The target was a transcriptional regulator from Actinomycetota, possibly a single domain of it. Its site, approached by a nanobody binder, spanned one face of a helix, the following loop and a neighbouring strand.

Target sequence: MKLVIGIVRPEKTNDVLEALYRAEIRGVSLSRIQGHGGELDRVETYRGTQVKMGLEDKVRFEVAVSDDVVEKTIEAICEAGRTGEVGDGKIFVHDLTEAVRIRTGERDVDAVSPKR

Starting nanobody: QVQLQESGGGLVQPGGSLRLSCAASGFSISNYNMGWFRQAPGKEREFVAASLTDFDVTNYADSVKGRFTISTDNAKNTVYLQMNSLNSGDTAVYYCAAASLENVMVFEPENYDYWGQGTQVTVSS

Predicted structure:
């Protein structure tokens, strides 16, 4: 099982949620974060003065899935979140040692699999 | 006591417009994700629109994108659905619903804790 972390543009939040839903991925957590976009050739102008590139608003998706669902999750986030421009974000995939569903005590694959 | 009360339904001709209202009591709509669902006779309840409150975004079913607009008035504790360019496929009972903010998968009816009684919208020539 893996933890898929997608960092995407805020304006893509709906598109990514919809794509995950259509891919039958239900267990999703979101947070609003700020991050450095990594656009080394981008300079913001404030009152006619160039200023350093600051933090940009992003939305962080956290999706814990079984190994067989990882690629499908990555594809959903990428397709829905992509504009083709610098600053589209990144996906990080972590191995999960353990997962526990607090309500039921289910562990590991049973804790991250959709409940019907 | 938590309640959601829909109003504004009725009979309208194709191409017409209606504005649905959902007055909430017993809680503040600013603390919930608010959604609209609809159910036509013999069909399952389907997602129409939702507001993802903490992210200031709205989501729409493909069949209503560009025609329907969800909005909120926090001072009146009321959620609206503006429905334009109505067609016969929009005939249904429309339900207002509220979900806890952590439930970000707003498309699923099972994620909503509170439901209104529904208001009938009928589109006929």
């Amino acid at each position: 099982m893996k933890l898929v972390i997608g960092i995407v543009r805020p304006e893509k939040t709906n598109d990514v949620l919809e794509a995950l839903y259509r891919a039958e991925i239900r267990g999703v957590s979101l947070s609003r974060i700020q991050g450095h976009g990594g656009e080394l050739d981008r300079v913001e102008t404030y009152r006619g003065t160039q200023v350093k590139m600051g933090l940009e608003d992003k939305v962080r998706f956290e999706v814990a899935v079984s190994d067989d669902v990882v690629e499908k999750t990555i594809e959903a986030i990428c397709e829905a979140g992509r504009t083709g421009e610098v600053g589209d974000g990144k996906i990080f995939v972590h191995d999960l040692t353990e997962a526990v569903r607090i309500r039921t005590g289910e562990r590991d694959v049973d804790a991250v699999s959709p409940k019907r | 006591q938590v309640q959601l009360q829909e109003s504004g339904g009725g009979l309208v001709q194709p191409g017409g417009s209606l504005r649905l209202s959902c007055a909430a009591s017993g809680f503040s709509i600013s603390n919930y994700n608010m959604g609209w669902f609809r159910q036509a006779p013999g069909k399952e309840r389907e997602f129409v629109a939702a507001s993802l409150t903490d992210f200031d975004v709205t989501n729409y079913a493909d069949s209503v994108k560009g025609r329907f607009t969800i909005s909120t008035d926090n001072a009146k504790n009321t959620v609206y659905l503006q429905m334009n360019s109505l067609n016969s496929g929009d005939t249904a009972v429309y339900y207002c619903a509220a979900a806890s903010l952590e439930n970000v998968m707003v498309f699923e009816p099972e994620n909503y804790d509170y439901w209104g009684q529904g208001t009938q919208v009928t589109v006929s020539s």

All structures here were predicted, and every outcome came from a computed interface score rather than a measurement. Residues are numbered sequentially along each chain, without an antibody numbering scheme.

At the start, the binder's CDR2 loop lay against target Asn14 and the strand around Leu30, while CDR3 covered target Leu17, Tyr21 and the loop around Arg26. Each step mutated the template, meaning the best design so far.

Step 1 combined Val57Ile in CDR2 with Glu108Trp in CDR3, and was superior to the start by the score. Binder Glu108 had touched target Tyr21 and formed a salt bridge with Arg26. Tryptophan gave up the bridge but lay against both residues, reached target Glu24 and hydrogen-bonded to the Ile25 backbone. Binder Glu110 took over the salt bridge, and Ile57 added contact with target Thr13. The broad ring plausibly covered the loop better, though neither mutation was tested alone. Both entered the template.

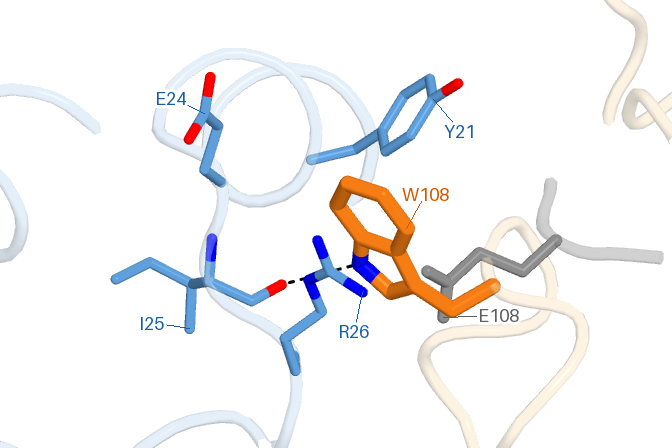
Glu108Trp, with the old side chain gray, the new one orange, and target Tyr21, Glu24, Ile25 and Arg26 blue. Throughout, dashed lines are the polar contacts of just the one model drawn; some don't hold up in repeat predictions, and the text doesn't count them.

Step 2, Phe107Leu in CDR3, scored as inferior to the template. Phenylalanine had spanned Leu17, Glu18 and Tyr21 on the target helix, whereas leucine reached only Tyr21. Binder Asn111 also lost a hydrogen bond to the target Arg26 backbone. Leucine was probably too small for this surface, and it was not kept.

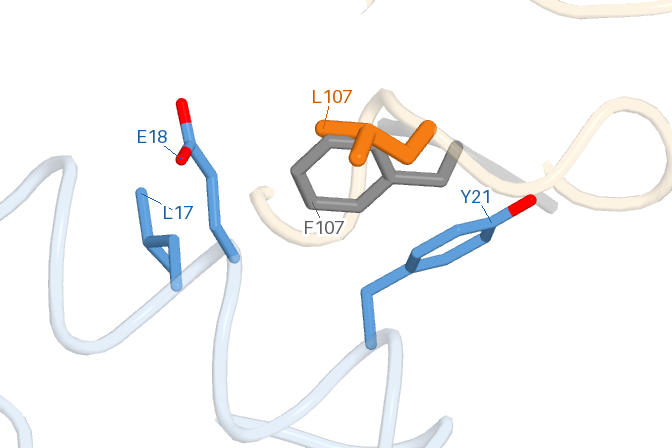
Phe107Leu beside target Leu17, Glu18 and Tyr21.

Step 3 tried Phe107Trp, which the score placed as superior. Tryptophan met the same three helix residues as phenylalanine, so its larger ring may have covered them more fully, a reading that also fitted the leucine result. Trp107 was carried forward.

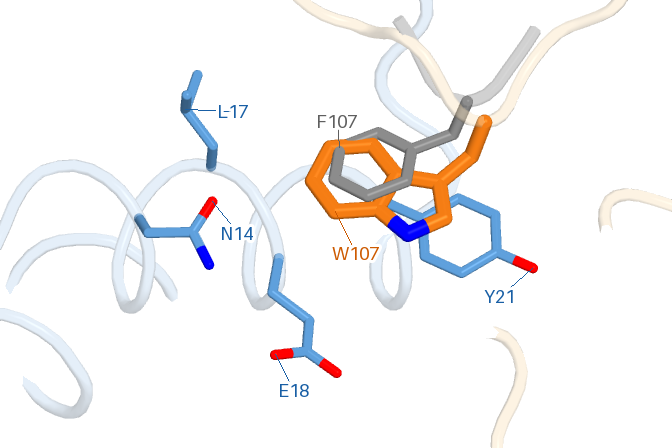
Phe107Trp beside target Asn14, Leu17, Glu18 and Tyr21.

In step 4, Ile57Leu left the score about level. Isoleucine had rested on target Asn14; leucine touched Thr13 as well, while binder Phe55 lost its own contact with that threonine. The two similar side chains seemed interchangeable here, and the template kept isoleucine.

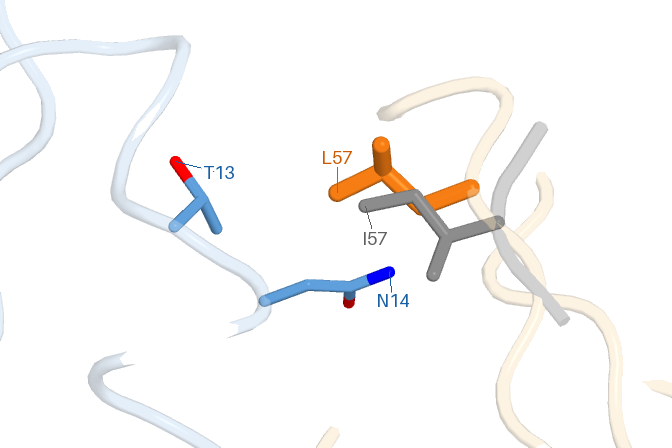
Ile57Leu near target Thr13 and Asn14.

Step 5 brought Asp54Glu, Glu110Ala and Asn111Trp together and scored on a par with the template. Binder position 54, previously without a steady contact, gained a backbone hydrogen bond to target Arg32. Ala110 exchanged the salt bridge for contact with target Pro114. Trp111 retained the hydrogen bond to the target Arg26 backbone and spread over Arg26, Gly27, Ser113 and Pro114. Gains and losses may have cancelled, and nothing was adopted.

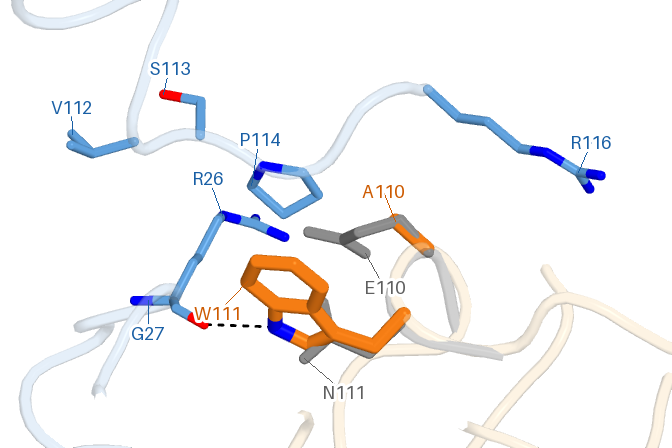
Asn111Trp and Glu110Ala among target Arg26, Gly27, Ser113 and Pro114.

Asn59Ser in CDR2, step 6, was inferior by the score and was dropped. Both asparagine and serine hydrogen-bonded to target Asn14, so the contacts did not readily explain the difference. The longer amide may have offered better geometry.

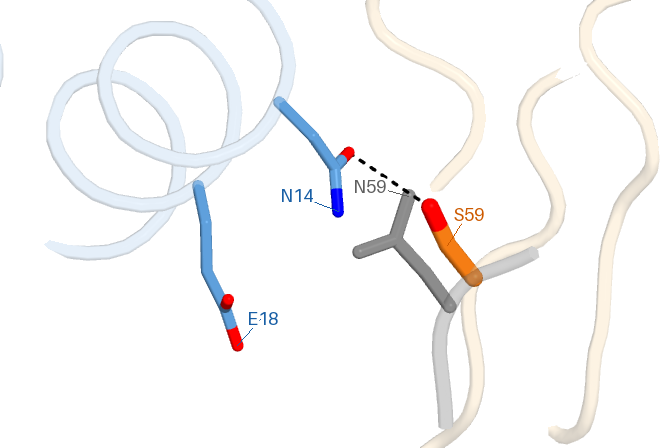
Asn59Ser near target Asn14 and Glu18.

Step 7 paired Glu110Ala with Asn111Trp, and the score was essentially unchanged. Again the salt bridge to target Arg26 disappeared, alanine met Pro114, and tryptophan covered Arg26, Gly27 and Pro114. The resemblance to step 5 suggested that Asp54Glu had mattered little. The template stood.

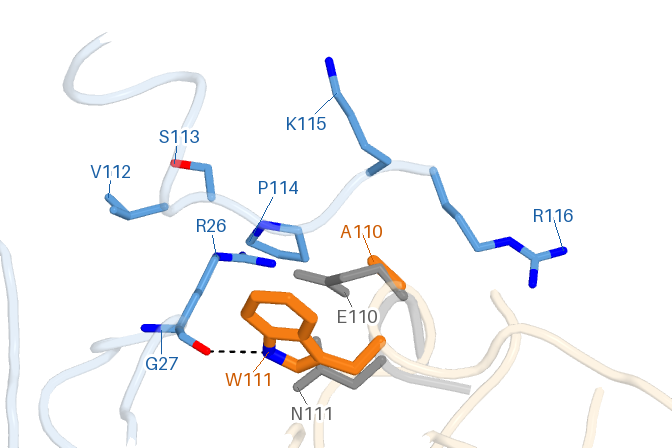
Asn111Trp and Glu110Ala with target Arg26, Gly27 and the stretch from Val112 to Arg116.

Step 8, Ser28Thr with Asn111Trp, roughly tied with the template. Binder position 28, in CDR1, had no lasting contact as either residue. Trp111 made its extra contacts while Glu110 kept its salt bridge, so a larger footprint did not by itself ensure a gain. Neither mutation was retained.

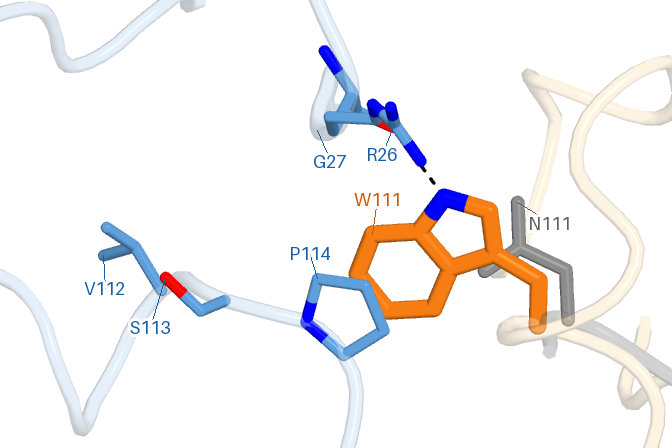
Asn111Trp near target Arg26, Gly27 and Pro114.

Step 9 combined Ile57Val, Pro109Ala and Asn111Trp, giving a design superior by the score. Valine touched target Asn14 as isoleucine had, binder position 109 made no steady contact before or after, and Trp111 again covered target Arg26, Gly27 and Pro114. The contacts thus left the difference from step 8 unexplained. Removing proline's backbone constraint may have let CDR3 settle, but no single mutation could be credited. All three joined the template.

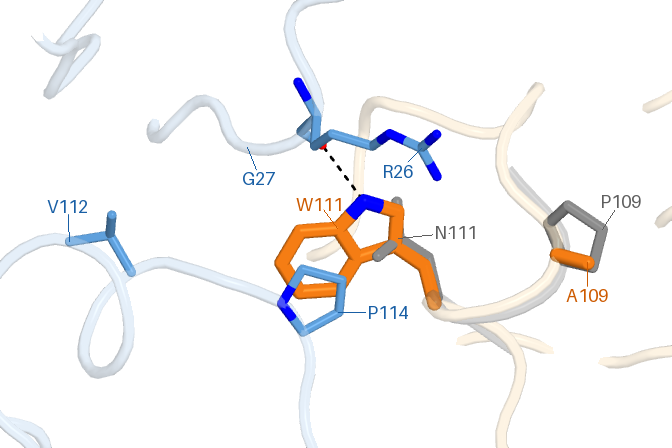
Asn111Trp and Pro109Ala with target Arg26, Gly27, Val112 and Pro114.

Leu52Gln and Asp113Tyr made step 10 inferior by the score. Glutamine, like leucine, only grazed target Asn14 and Leu17, and binder position 113 held no steady contact either way. The contacts offered no clear cause, although a polar residue at 52 might have unsettled CDR2. Both were discarded.

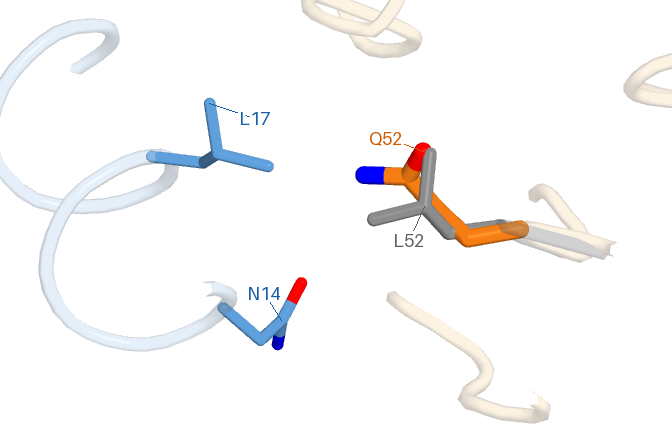
Leu52Gln near target Asn14 and Leu17.

Step 11 introduced Phe55Leu, Val104Ala and Trp107Phe, and scored as far inferior. Binder position 55 kept target Leu30 but exchanged Thr13 for Arg32. Binder Val104 had nestled among target Leu17, Val28 and Leu30; alanine packed only against Leu30, though it made a backbone hydrogen bond with Val28. Phe107 retained the helix contacts but had been the lesser choice in step 3. Shrinking three hydrophobic side chains probably loosened the fit, and the template was left alone.

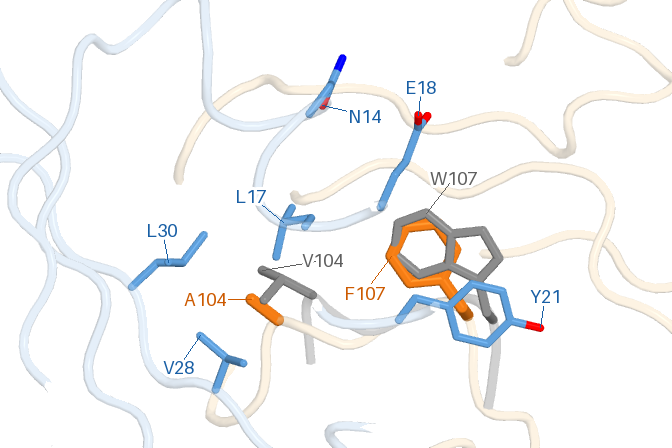
Trp107Phe and Val104Ala with target Leu17, Glu18, Tyr21, Val28 and Leu30.

In step 12, Glu110Leu proved far inferior by the score and was set aside. Glutamate had touched target Arg26 and Pro114 and paired with the arginine's charge, whereas the variant could not be placed reliably on the target. Losing the salt bridge was unlikely to be the whole reason, since alanine had been tolerated alongside Trp111 earlier. Leucine's branched bulk, or the changed template, may have mattered.

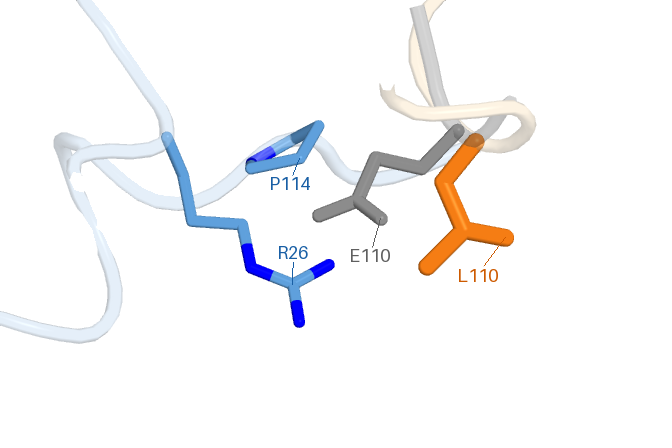
Glu110Leu, overlaid on the template's pose, beside target Arg26 and Pro114.

The score rated step 13, Leu52Pro, far inferior. Leucine's faint contacts with target Asn14 and Leu17 vanished, which seemed too little to explain the fall. Proline restricts the backbone and lacks an amide hydrogen, so it may have distorted CDR2. Leu52 stayed.

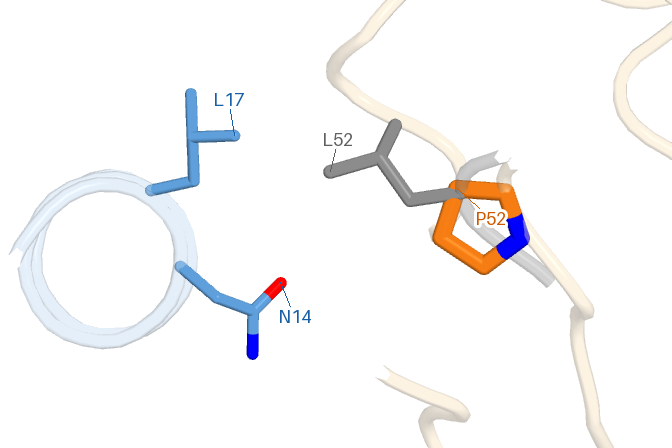
Leu52Pro near target Asn14 and Leu17.

Step 14 made Glu102Asp, Val104Thr and Glu110Ile, with a far inferior score. In the template, Glu102 had only brushed target Val28, Val104 had occupied the hydrophobic patch, and Glu110 had paired with target Arg26. No dependable pose emerged to show new contacts. A hydroxyl in that patch or a branched residue at 110 could have been responsible, and none of the mutations was kept.

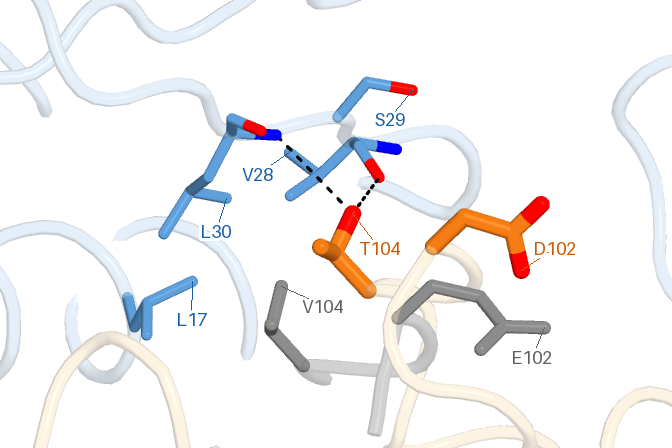
Val104Thr and Glu102Asp with target Leu17, Val28, Ser29 and Leu30.

Step 15, comprising Leu52Glu, Phe55Ser and Asn59Asp, was far inferior by the score, and its placement was uncertain. It removed the ring that had rested on target Thr13 and Leu30 and altered the hydrogen-bond partner of Asn14. It also added two negative charges facing a helix bearing target Glu18. Any of these might have hurt, and the template was unchanged.

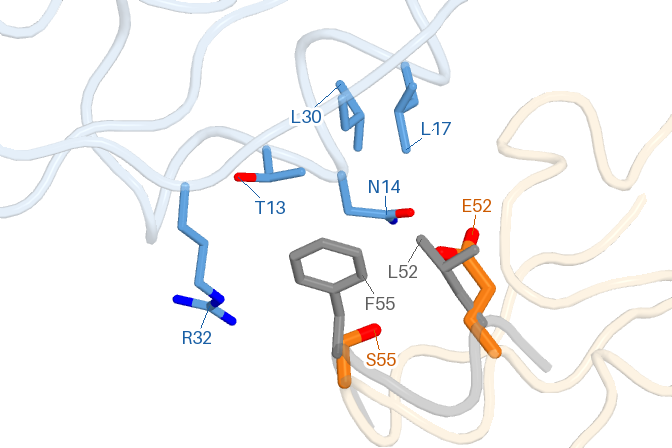
Phe55Ser and Leu52Glu, overlaid on the template's pose, with target Thr13, Asn14, Leu17, Leu30 and Arg32.

The best design came from step 9 and was far superior to the start by the score, with a confidently predicted interface. It carried Phe107Trp, Glu108Trp, Pro109Ala and Asn111Trp, position 57 having returned to valine.

Final nanobody: QVQLQESGGGLVQPGGSLRLSCAASGFSISNYNMGWFRQAPGKEREFVAASLTDFDVTNYADSVKGRFTISTDNAKNTVYLQMNSLNSGDTAVYYCAAASLENVMVWWAEWYDYWGQGTQVTVSS

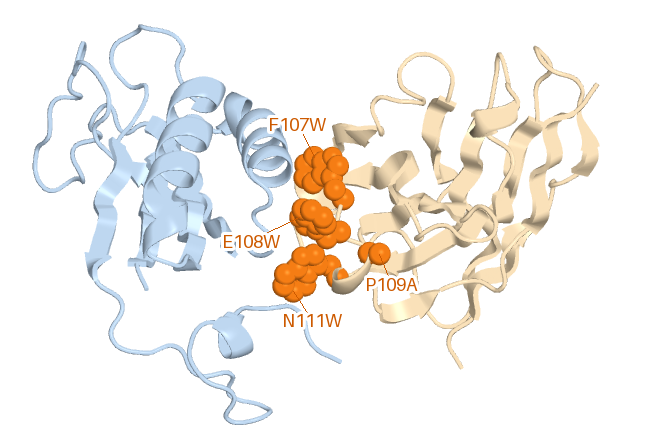
The final complex, with the target pale blue, the binder pale orange and side chains differing from the start as orange spheres.

Overall, the predictions favored a binder with broad aromatic side chains in CDR3: Trp107 on the target helix and Trp108 across target Tyr21 and the adjoining loop. Trp111 reached target Pro114, but accompanied a gain only together with Ala109 and Val57. Binder Phe55, Val104 and Met105 supplied hydrophobic cover around target Leu17, Val28 and Leu30, while binder Asn59 offered an amide to target Asn14 and Glu110 a negative charge to target Arg26. Binder position 57 accepted several aliphatic residues. The predictions disfavored smaller side chains at 107 or 59, proline at 52 and bulky aliphatic residues at 110, along with combinations that shrank the hydrophobic contacts or made positions 52, 55 and 104 more polar.